Q: What is the target, and where is its site?

A: It is a non-canonical purine NTP pyrophosphatase from Candidatus Nanoperiomorbus periodonticus, possibly just one domain. The site spans its C-terminal helices, its N-terminus and a nearby strand and loop. All structures and binding changes here are computed, and no measurement confirms them.

Q: The target sequence is MVMDSGLFIEELKGFPGIYTKYALDTVGIKRIIEMLNDNFRAYTKRTVVYHDGSVTKAFTSEIWGDLVREPQGDNGRNYDKYFIPDGDDKTIAEMSDDEKSAMIAPVWRELAKWIQRVQSEV

The starting design, a 65-residue minibinder, is MTKKEQIKENYEIMKIIKNFLKRKRKKFKKLSPEEQKKYGFDEFDPSEDKKLFLKNSLRLFKELQ

Structure prediction before any mutation:
């Protein structure tokens, strides 16, 4: 089972998207954000893929928010210091581990629902 | 939904996923070496988000007790 996440920036037409790790490892998040002028809207997309040799299932969750130019917080990596999710007033990196768990729960909930359906149909 | 109900839900989610993966891991270990090659042995690469969710859901539930 594999989970992957990416940052999709609206003004950049979804860049870096699926290339987020590569873009952050080469250009860096700060320089990417410096490209932005008027639109700081972005979303993070988390995808969980289950595969067991016979079944492949994918579950996706998107979290919209705003990028900031200055990093805030110390509890995170990648773009976590620069992304404020909608409904929150702080970056992911300013969140406690408990707050982060609540934020990412939806994709895991969908996986659990699928597991329960498969088990009940047996 | 209350904070207590959310914590309990996350614990149930964690338990469902953990038990399911445990069963699938047992089945994988019973496969022949040729079948394991075809299945593609990825160590279940625990993303930081997966580790975070599973560990914290159990801890928060225990703290409620």
């Amino acid at each position: 089972m594999v989970m992957d996440s990416g940052l999709f920036i609206e003004e950049l037409k979804g860049f870096p998207g699926i290339y987020t790790k590569y873009a952050l490892d080469t250009v860096g998040i700060k320089r990417i954000i410096e490209m932005l002028n008027d639109n700081f809207r972005a979303y993070t997309k988390r995808t969980v893929v289950y595969h067991d040799g016979s079944v492949t299932k994918a579950f996706t969750s998107e979290i919209w928010g705003d990028l900031v130019r200055e990093p805030q917080g110390d509890n995170g990596r990648n773009y976590d210091k620069y992304f404020i999710p909608d409904g929150d007033d702080k970056t992911i990196a300013e969140m406690s581990d408990d707050e982060k768990s609540a934020m990412i729960a939806p994709v895991w909930r969908e996986l659990a629902k699928w597991i329960q359906r498969v088990q009940s149909e047996v | 939904m209350t904070k207590k109900e959310q914590i309990k839900e996350n614990y149930e989610i964690m338990k469902i996923i953990k038990n399911f993966l445990k069963r699938k891991r047992k089945k994988f270990k019973k496969l022949s070496p040729e079948e394991q090659k075809k299945y593609g042995f990825d160590e279940f690469d625990p993303s930081e988000d997966k580790k975070l969710f599973l560990k914290n859901s159990l801890r928060l539930f225990k703290e409620l007790q």

In trial 1, how would K24F change the binder's engagement with the target?

A: It is predicted to weaken engagement. Lys24, in the binder's first helix, rests on target Tyr50 and forms a salt bridge with target Asp52. Phenylalanine cannot pair with that charge, a plausible cause, but the variant's placement is too uncertain to describe its contacts.

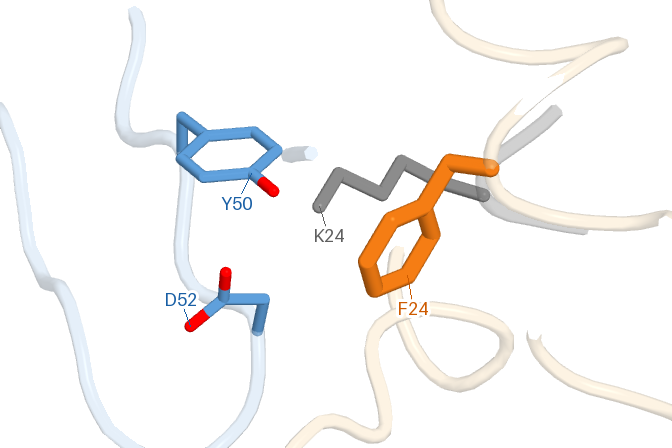
K24F beside target Tyr50 and Asp52, with the old side chain gray, the new one orange and target residues blue. Throughout, dashed lines are the polar contacts of just the one model drawn; the text goes by what most predictions agree on, which may be fewer bonds.

Q: Give a verdict on trial 2, D49E: tighter, looser or the same?

A: About the same, as modelled, so the starting design stays. In the binder's third helix, Glu49 keeps the aspartate's salt bridge to target Arg46 and its contact with Ile104. It leaves target Met3 and sits near the like charge of Asp80, so the extra length seems to buy nothing.

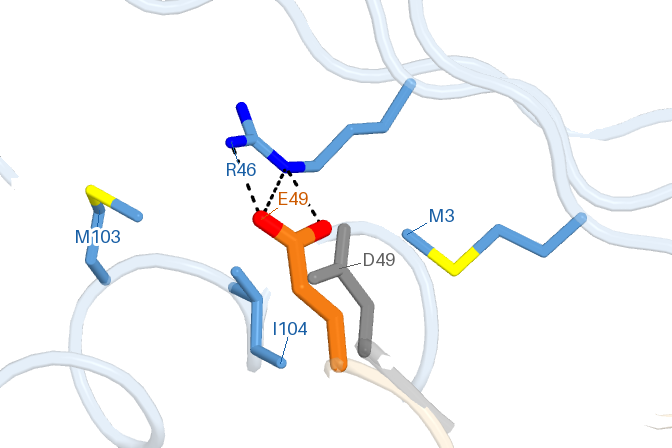
D49E with target Met3, Arg46, Met103 and Ile104.

Q: Does Y39F/K50F, trial 3, leave affinity intact?

A: Predicted affinity actually rises greatly, making this the running best. Binder loop residue 39 loses its hydroxyl and its contact with target His51 but stays against Asp52 and Gly53. Binder Phe50 meets target Met1 and Trp108 as the lysine did, and an uncharged ring probably suits those nonpolar neighbours better. Neither substitution can take sole credit. The gain comes despite binder Asp49 losing its salt bridge.

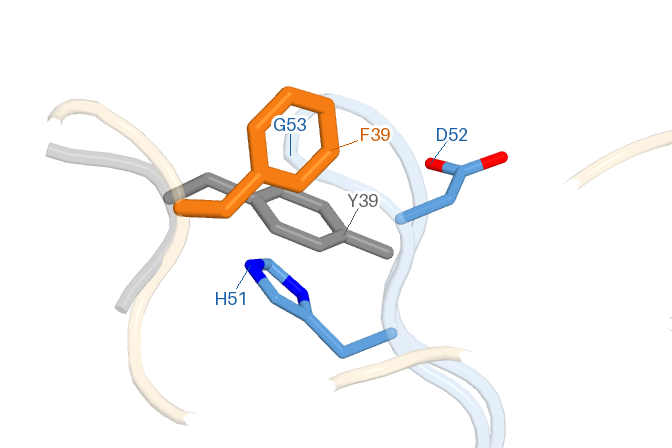
Y39F with target His51, Asp52 and Gly53.

Q: Rank trial 4, I16F/F39L/D49Y, against the running best: which binds more strongly?

A: The running best, by a wide predicted margin. Binder Phe16 meets the same target residues as isoleucine, Ala112, Ile115 and Gln116, but its bulk may disturb the fit, since binder Ile13 loses Ala112 and Phe20 loses Trp114. Binder Leu39 no longer reaches target Asp52. A new hydrogen bond from binder Tyr49 to target Arg77 does not rescue the combination.

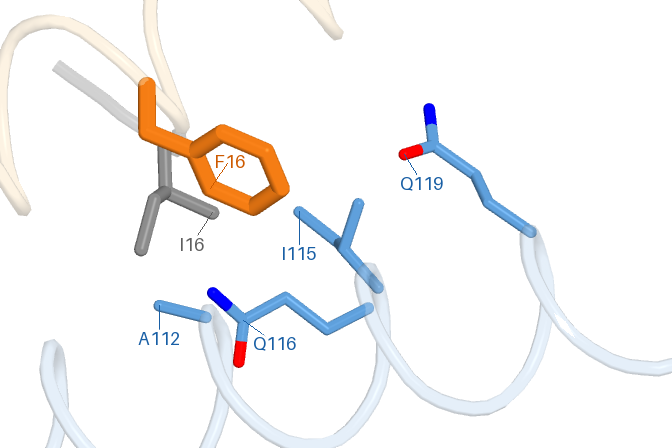
I16F with target Ala112, Ile115, Gln116 and Gln119.

Q: Does trial 5, E9D/F50M/N56Y, undermine what the running best does well?

A: Yes, severely, according to the prediction. Binder Asp9 preserves the salt bridge to target Arg109, so the other substitutions look more suspect. Binder Met50 keeps target Trp108 but loses Met1. Binder Asn56 hydrogen-bonds to target Ser101 and the backbone of Asp97, whereas the bulkier tyrosine engages only Asp97.

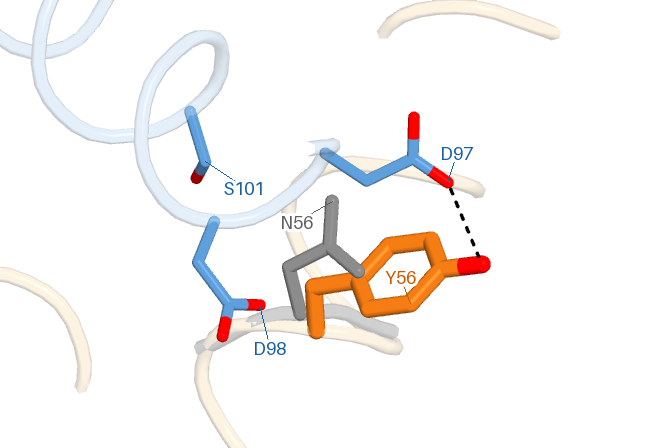
N56Y with target Asp97, Asp98 and Ser101.

Q: What would you expect from F44L/L52F in trial 6?

A: Expect stronger binding; this becomes the running best. In the binder's loop, Leu44 adds target Tyr50 to the Asp52 contact that phenylalanine made. In its third helix, Phe52 extends beyond target Asp97 to Lys100 and Ser101. Better surface coverage at either spot could explain the gain, even though binder Asn56 now touches Ser101 without a hydrogen bond.

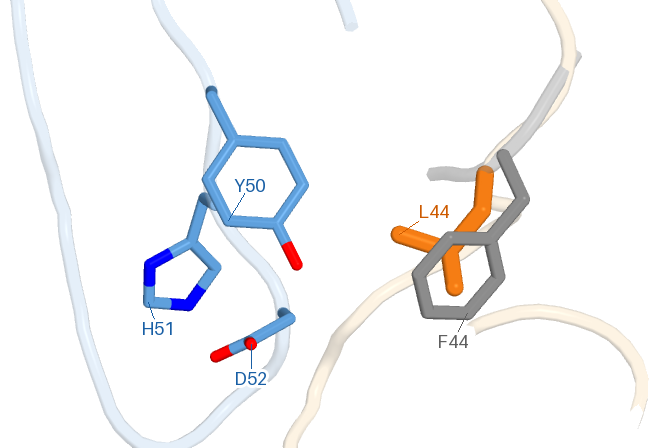
F44L with target Tyr50, His51 and Asp52.

Q: How would trial 7, F20L/L44I, change engagement?

A: It weakens predicted engagement. Binder Phe20 lies against target Tyr50, Trp114 and Ile115, and the smaller leucine misses Trp114. Binder Ile44, branching closer to the backbone than leucine, loses steady contact with the target. Both remain hydrophobic, which suggests that shape and reach matter too.

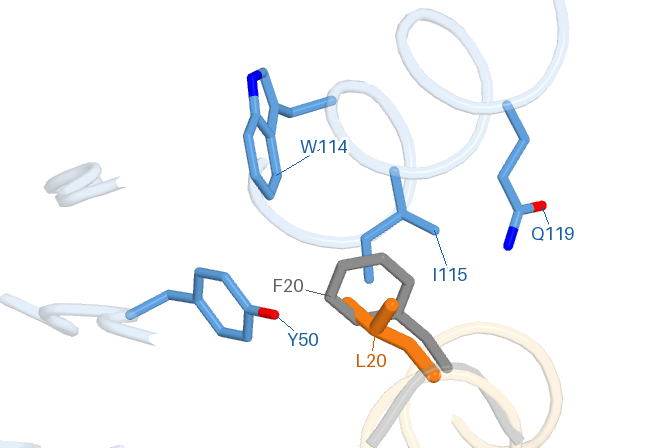
F20L with target Tyr50, Trp114, Ile115 and Gln119.

Q: What is the verdict on trial 8, S47P?

A: Tighter, in the prediction, and it is carried forward. Binder Ser47 only grazes the target, while proline settles against Met1 and Met3. Binder Glu43 also gains a hydrogen bond to the backbone of target Met1, although Leu44 loses Asp52. Proline probably offers the methionines a nonpolar surface while stiffening the binder's loop.

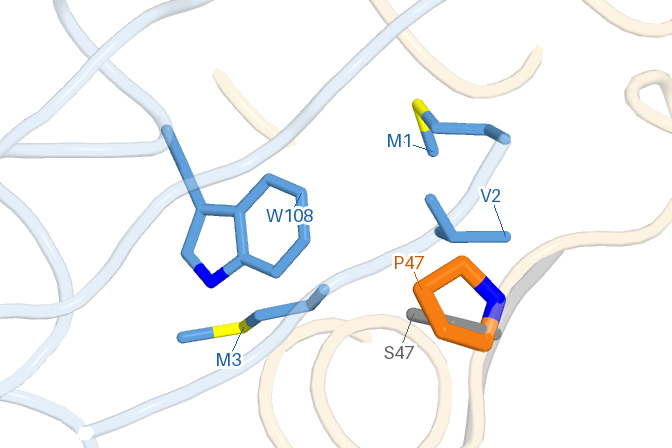
S47P with target Met1, Val2, Met3 and Trp108.

Q: Does affinity survive F20Y/L21Q in trial 9?

A: No, computed affinity drops. Binder Tyr20 keeps the phenylalanine's partners, but binder residue 21 shifts from target Tyr50 to Met1 on becoming glutamine, and Glu43 loses its new hydrogen bond. Both substitutions bring polar groups to a largely nonpolar patch, where shedding water may be costly.

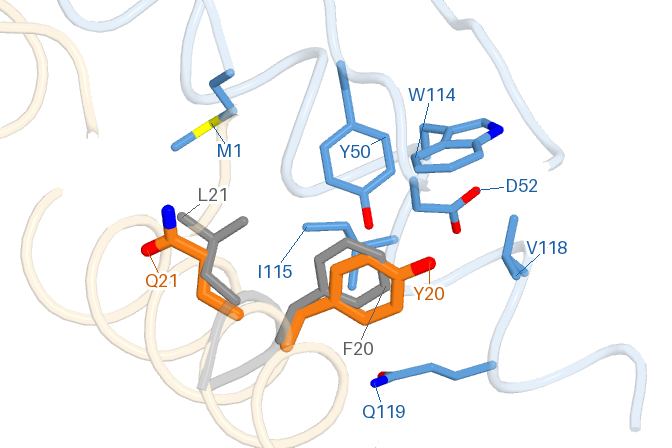
F20Y/L21Q with target Met1, Tyr50, Trp114 and Ile115.

Q: Which binds more strongly in trial 10, K24R or the running best?

A: Neither; they are predicted to be about equivalent, so lysine stays. Binder Arg24 preserves the salt bridge to target Asp52 and adds a hydrogen bond to Tyr50. Taken with K24F, this suggests that positive charge is what counts here.

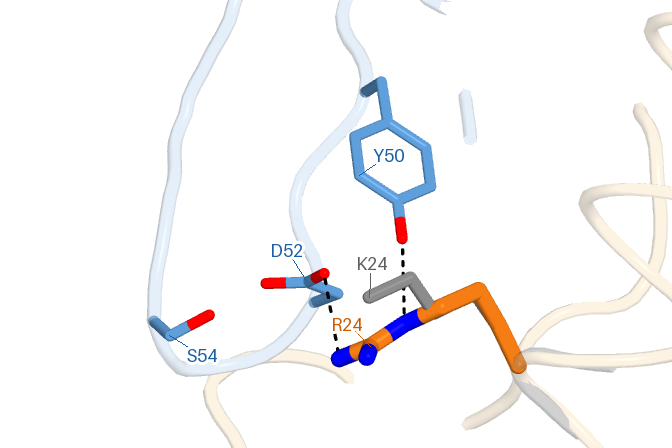
K24R with target Tyr50, Asp52 and Ser54.

Q: Does trial 11, F20W/R23A, undermine the running best?

A: No, it keeps pace in predicted binding, without replacing it. Binder Trp20 retains the phenylalanine's contacts, reaches target Val118 and Gln119, and hydrogen-bonds to Tyr50. Binder Ala23 gives up arginine's faint touch on Gln119, and Glu43 loses a hydrogen bond to target Met1. There seems to be room for a larger ring, with no net benefit in this pairing.

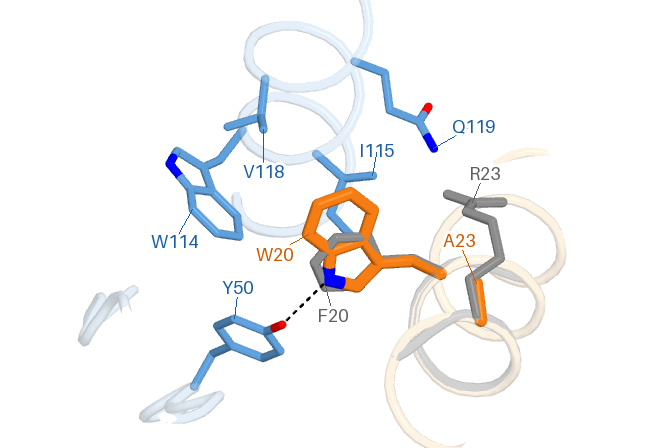
F20W/R23A with target Tyr50, Trp114, Ile115, Val118 and Gln119.

Q: What should I expect from trial 12, N10M/N56K?

A: Expect much weaker binding. Binder Met10 rests on target Ala105, which asparagine only brushed. Binder Lys56 forms a salt bridge with target Asp97 but leaves Ser101, while binder Phe52 loses Asp97 and Lys100. The longer side chain at 56 may disrupt its neighbour's packing, though Met10 could share the blame.

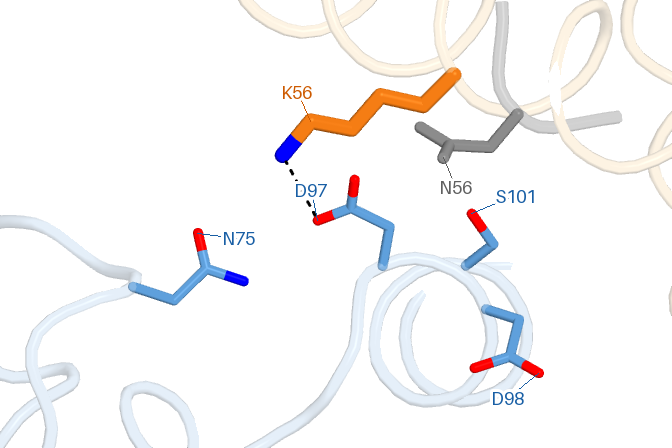
N56K with target Asn75, Asp97, Asp98 and Ser101.

Q: How would E9Q/E43Y change engagement in trial 13?

A: Modelled engagement is essentially unchanged, and neither is kept. Binder Gln9 loses the salt bridge to target Arg109. Binder Tyr43 trades glutamate's side-chain contacts with target Met1 for Asp52, keeping His51 and the backbone-to-backbone hydrogen bond with Met1. Either the salt bridge contributes little or the tyrosine compensates.

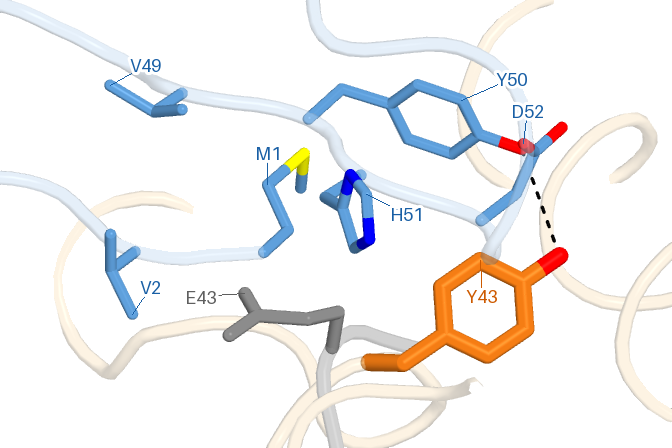
E43Y with target Met1, His51 and Asp52.

Q: Is trial 14, F28Y/D45K, tighter, looser or the same?

A: Predicted binding is about the same, so the running best stands. Binder residue 28, in the first helix, has no lasting target contact with either ring. Loop residue 45 only skims target Met1 with either charge, which probably explains the tolerance.

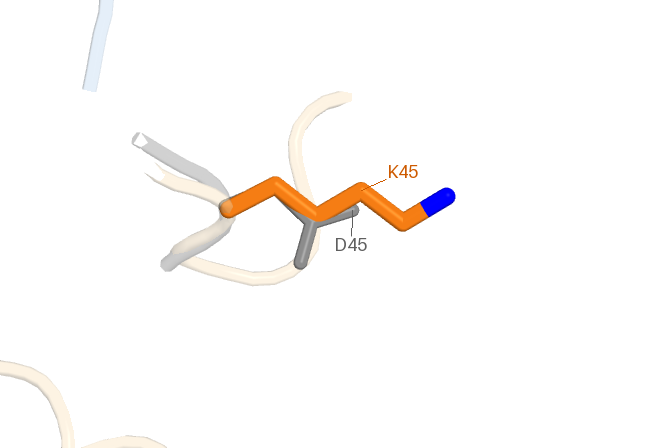
D45K, with no target residue close enough to be drawn.

Q: Does trial 15, F28Y/F41L/D49S, leave affinity intact?

A: Predicted affinity actually increases, and all three substitutions enter the running best. Binder Tyr28 and Leu41 make no steady target contact, and Ser49 touches target Met3 as aspartate did. The gains lie nearby: binder Leu44 regains target Asp52, Pro47 reaches Trp108, and Asp45 forms a backbone hydrogen bond with Met1, while Glu43 loses one of its bonds to Met1. The loop may sit better, but the responsible substitution is unclear.

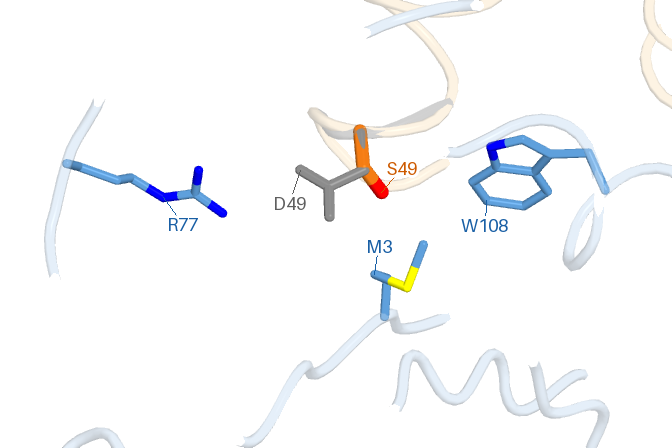
D49S with target Met3, Arg77 and Trp108.

Q: How does L44A rank against the running best in trial 16?

A: The running best is predicted to bind more strongly. Alanine loses the leucine's contacts with target Tyr50 and Asp52. Binder Glu43 and Asp45 also lose their backbone hydrogen bonds to target Met1, and Pro47 leaves Trp108. This lone substitution suggests that Leu44 anchors the surrounding loop.

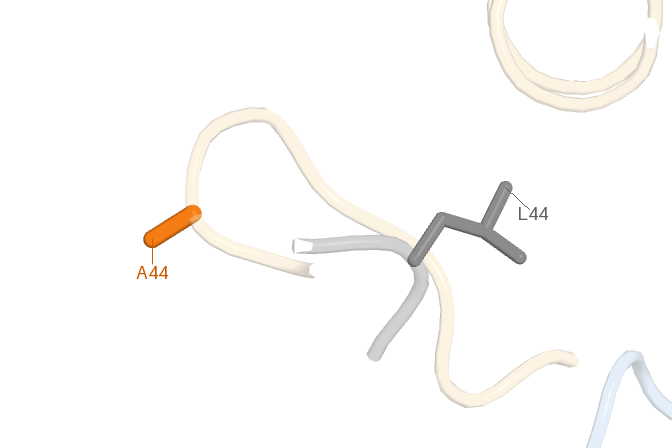
L44A, with the old binder laid onto the new pose and no target residue close enough to be drawn.

Q: Does trial 17, F39M/P47A/F53L, undermine the running best?

A: Yes, predicted binding falls sharply. Binder Met39 replaces the ring's packing on target Asp52 and Gly53 with a backbone hydrogen bond to Gly53. Binder Ala47 keeps target Trp108 but loses Met1, Val2 and Met3. Binder Leu53 retains target Ile104, Ala105 and Trp108 and adds Ser101, so the lost packing at 39 and 47 is the more visible explanation.

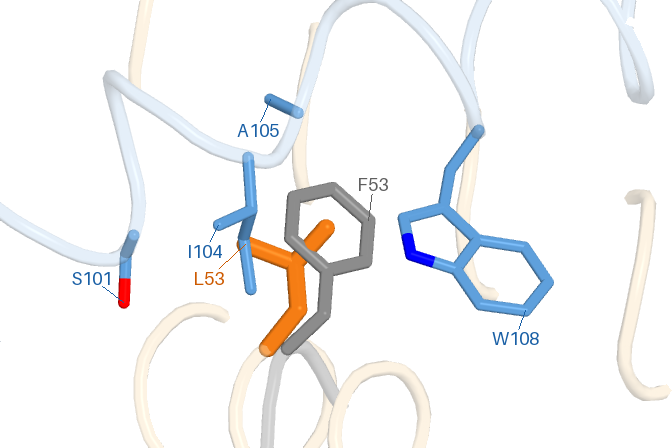
F53L with target Ser101, Ile104, Ala105 and Trp108.

Q: What would you expect from F39Q/P46L in trial 18?

A: Expect far weaker binding. Binder Gln39 makes only glancing contact where phenylalanine lay against target Asp52 and Gly53. Binder Pro46 hardly touches the target, but replacing it may loosen the loop: Asp45 loses its backbone bond to target Met1, and Pro47 loses Trp108.

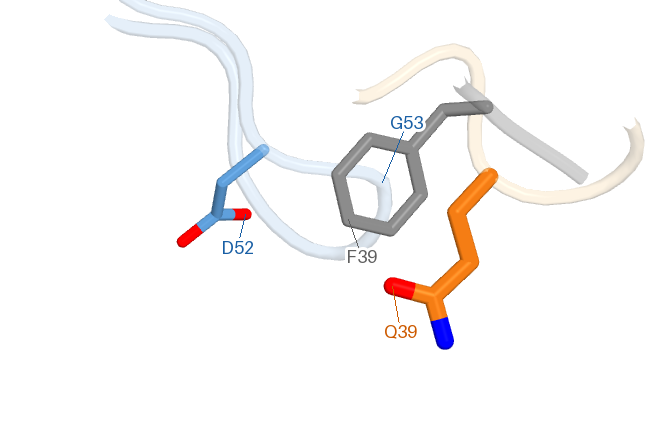
F39Q with target Asp52 and Gly53.

Q: Which design is best overall?

A: The one from trial 15, carrying F28Y/Y39F/F41L/F44L/S47P/D49S/K50F/L52F. It is predicted to bind far better than the start, with a confidently modelled interface.

Its sequence is MTKKEQIKENYEIMKIIKNFLKRKRKKYKKLSPEEQKKFGLDELDPPESFKFFLKNSLRLFKELQ

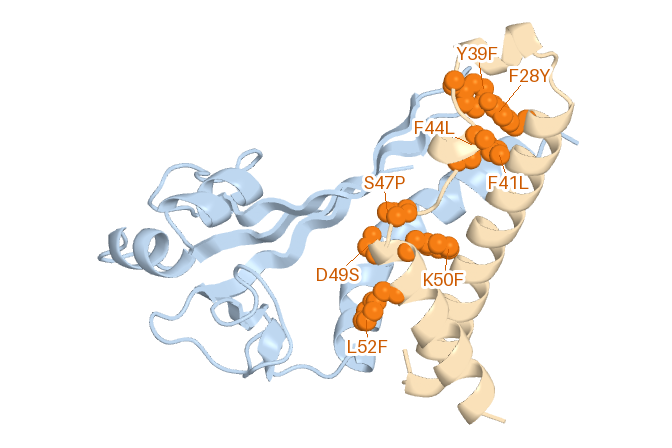
The final complex, with the target pale blue, the binder pale orange and side chains that differ from the start as orange spheres.

Q: What does this target want from a binder?

A: The predictions favor a nonpolar helical face, with binder Ile13, Ile16 and Ile17 along the target helix from Trp108 to Gln116, and phenylalanine or perhaps tryptophan at 20 against Tyr50, Trp114 and Ile115. Beside it, a positive residue at 24 pairs with target Asp52.

In the binder's loop, they favor Phe39 against target Asp52 and Gly53, Leu44 against Tyr50 and Asp52, and Pro47 against the N-terminus, with backbone hydrogen bonds to Met1. In the third helix, they favor Phe50 and Phe53 on target Trp108, Phe52 near Lys100, and a compact Asn56 by Asp97 and Ser101. Several of these preferences rest on combined substitutions and are less certain.

They disfavor losing the charge at binder position 24 or shrinking 44. More tentatively, they argue against non-aromatic residues at 39, added polarity at 20 and 21 together, bulk at 16 or 56, and replacing the loop prolines. An extra salt bridge or hydrogen bond does not make up for lost packing in these models.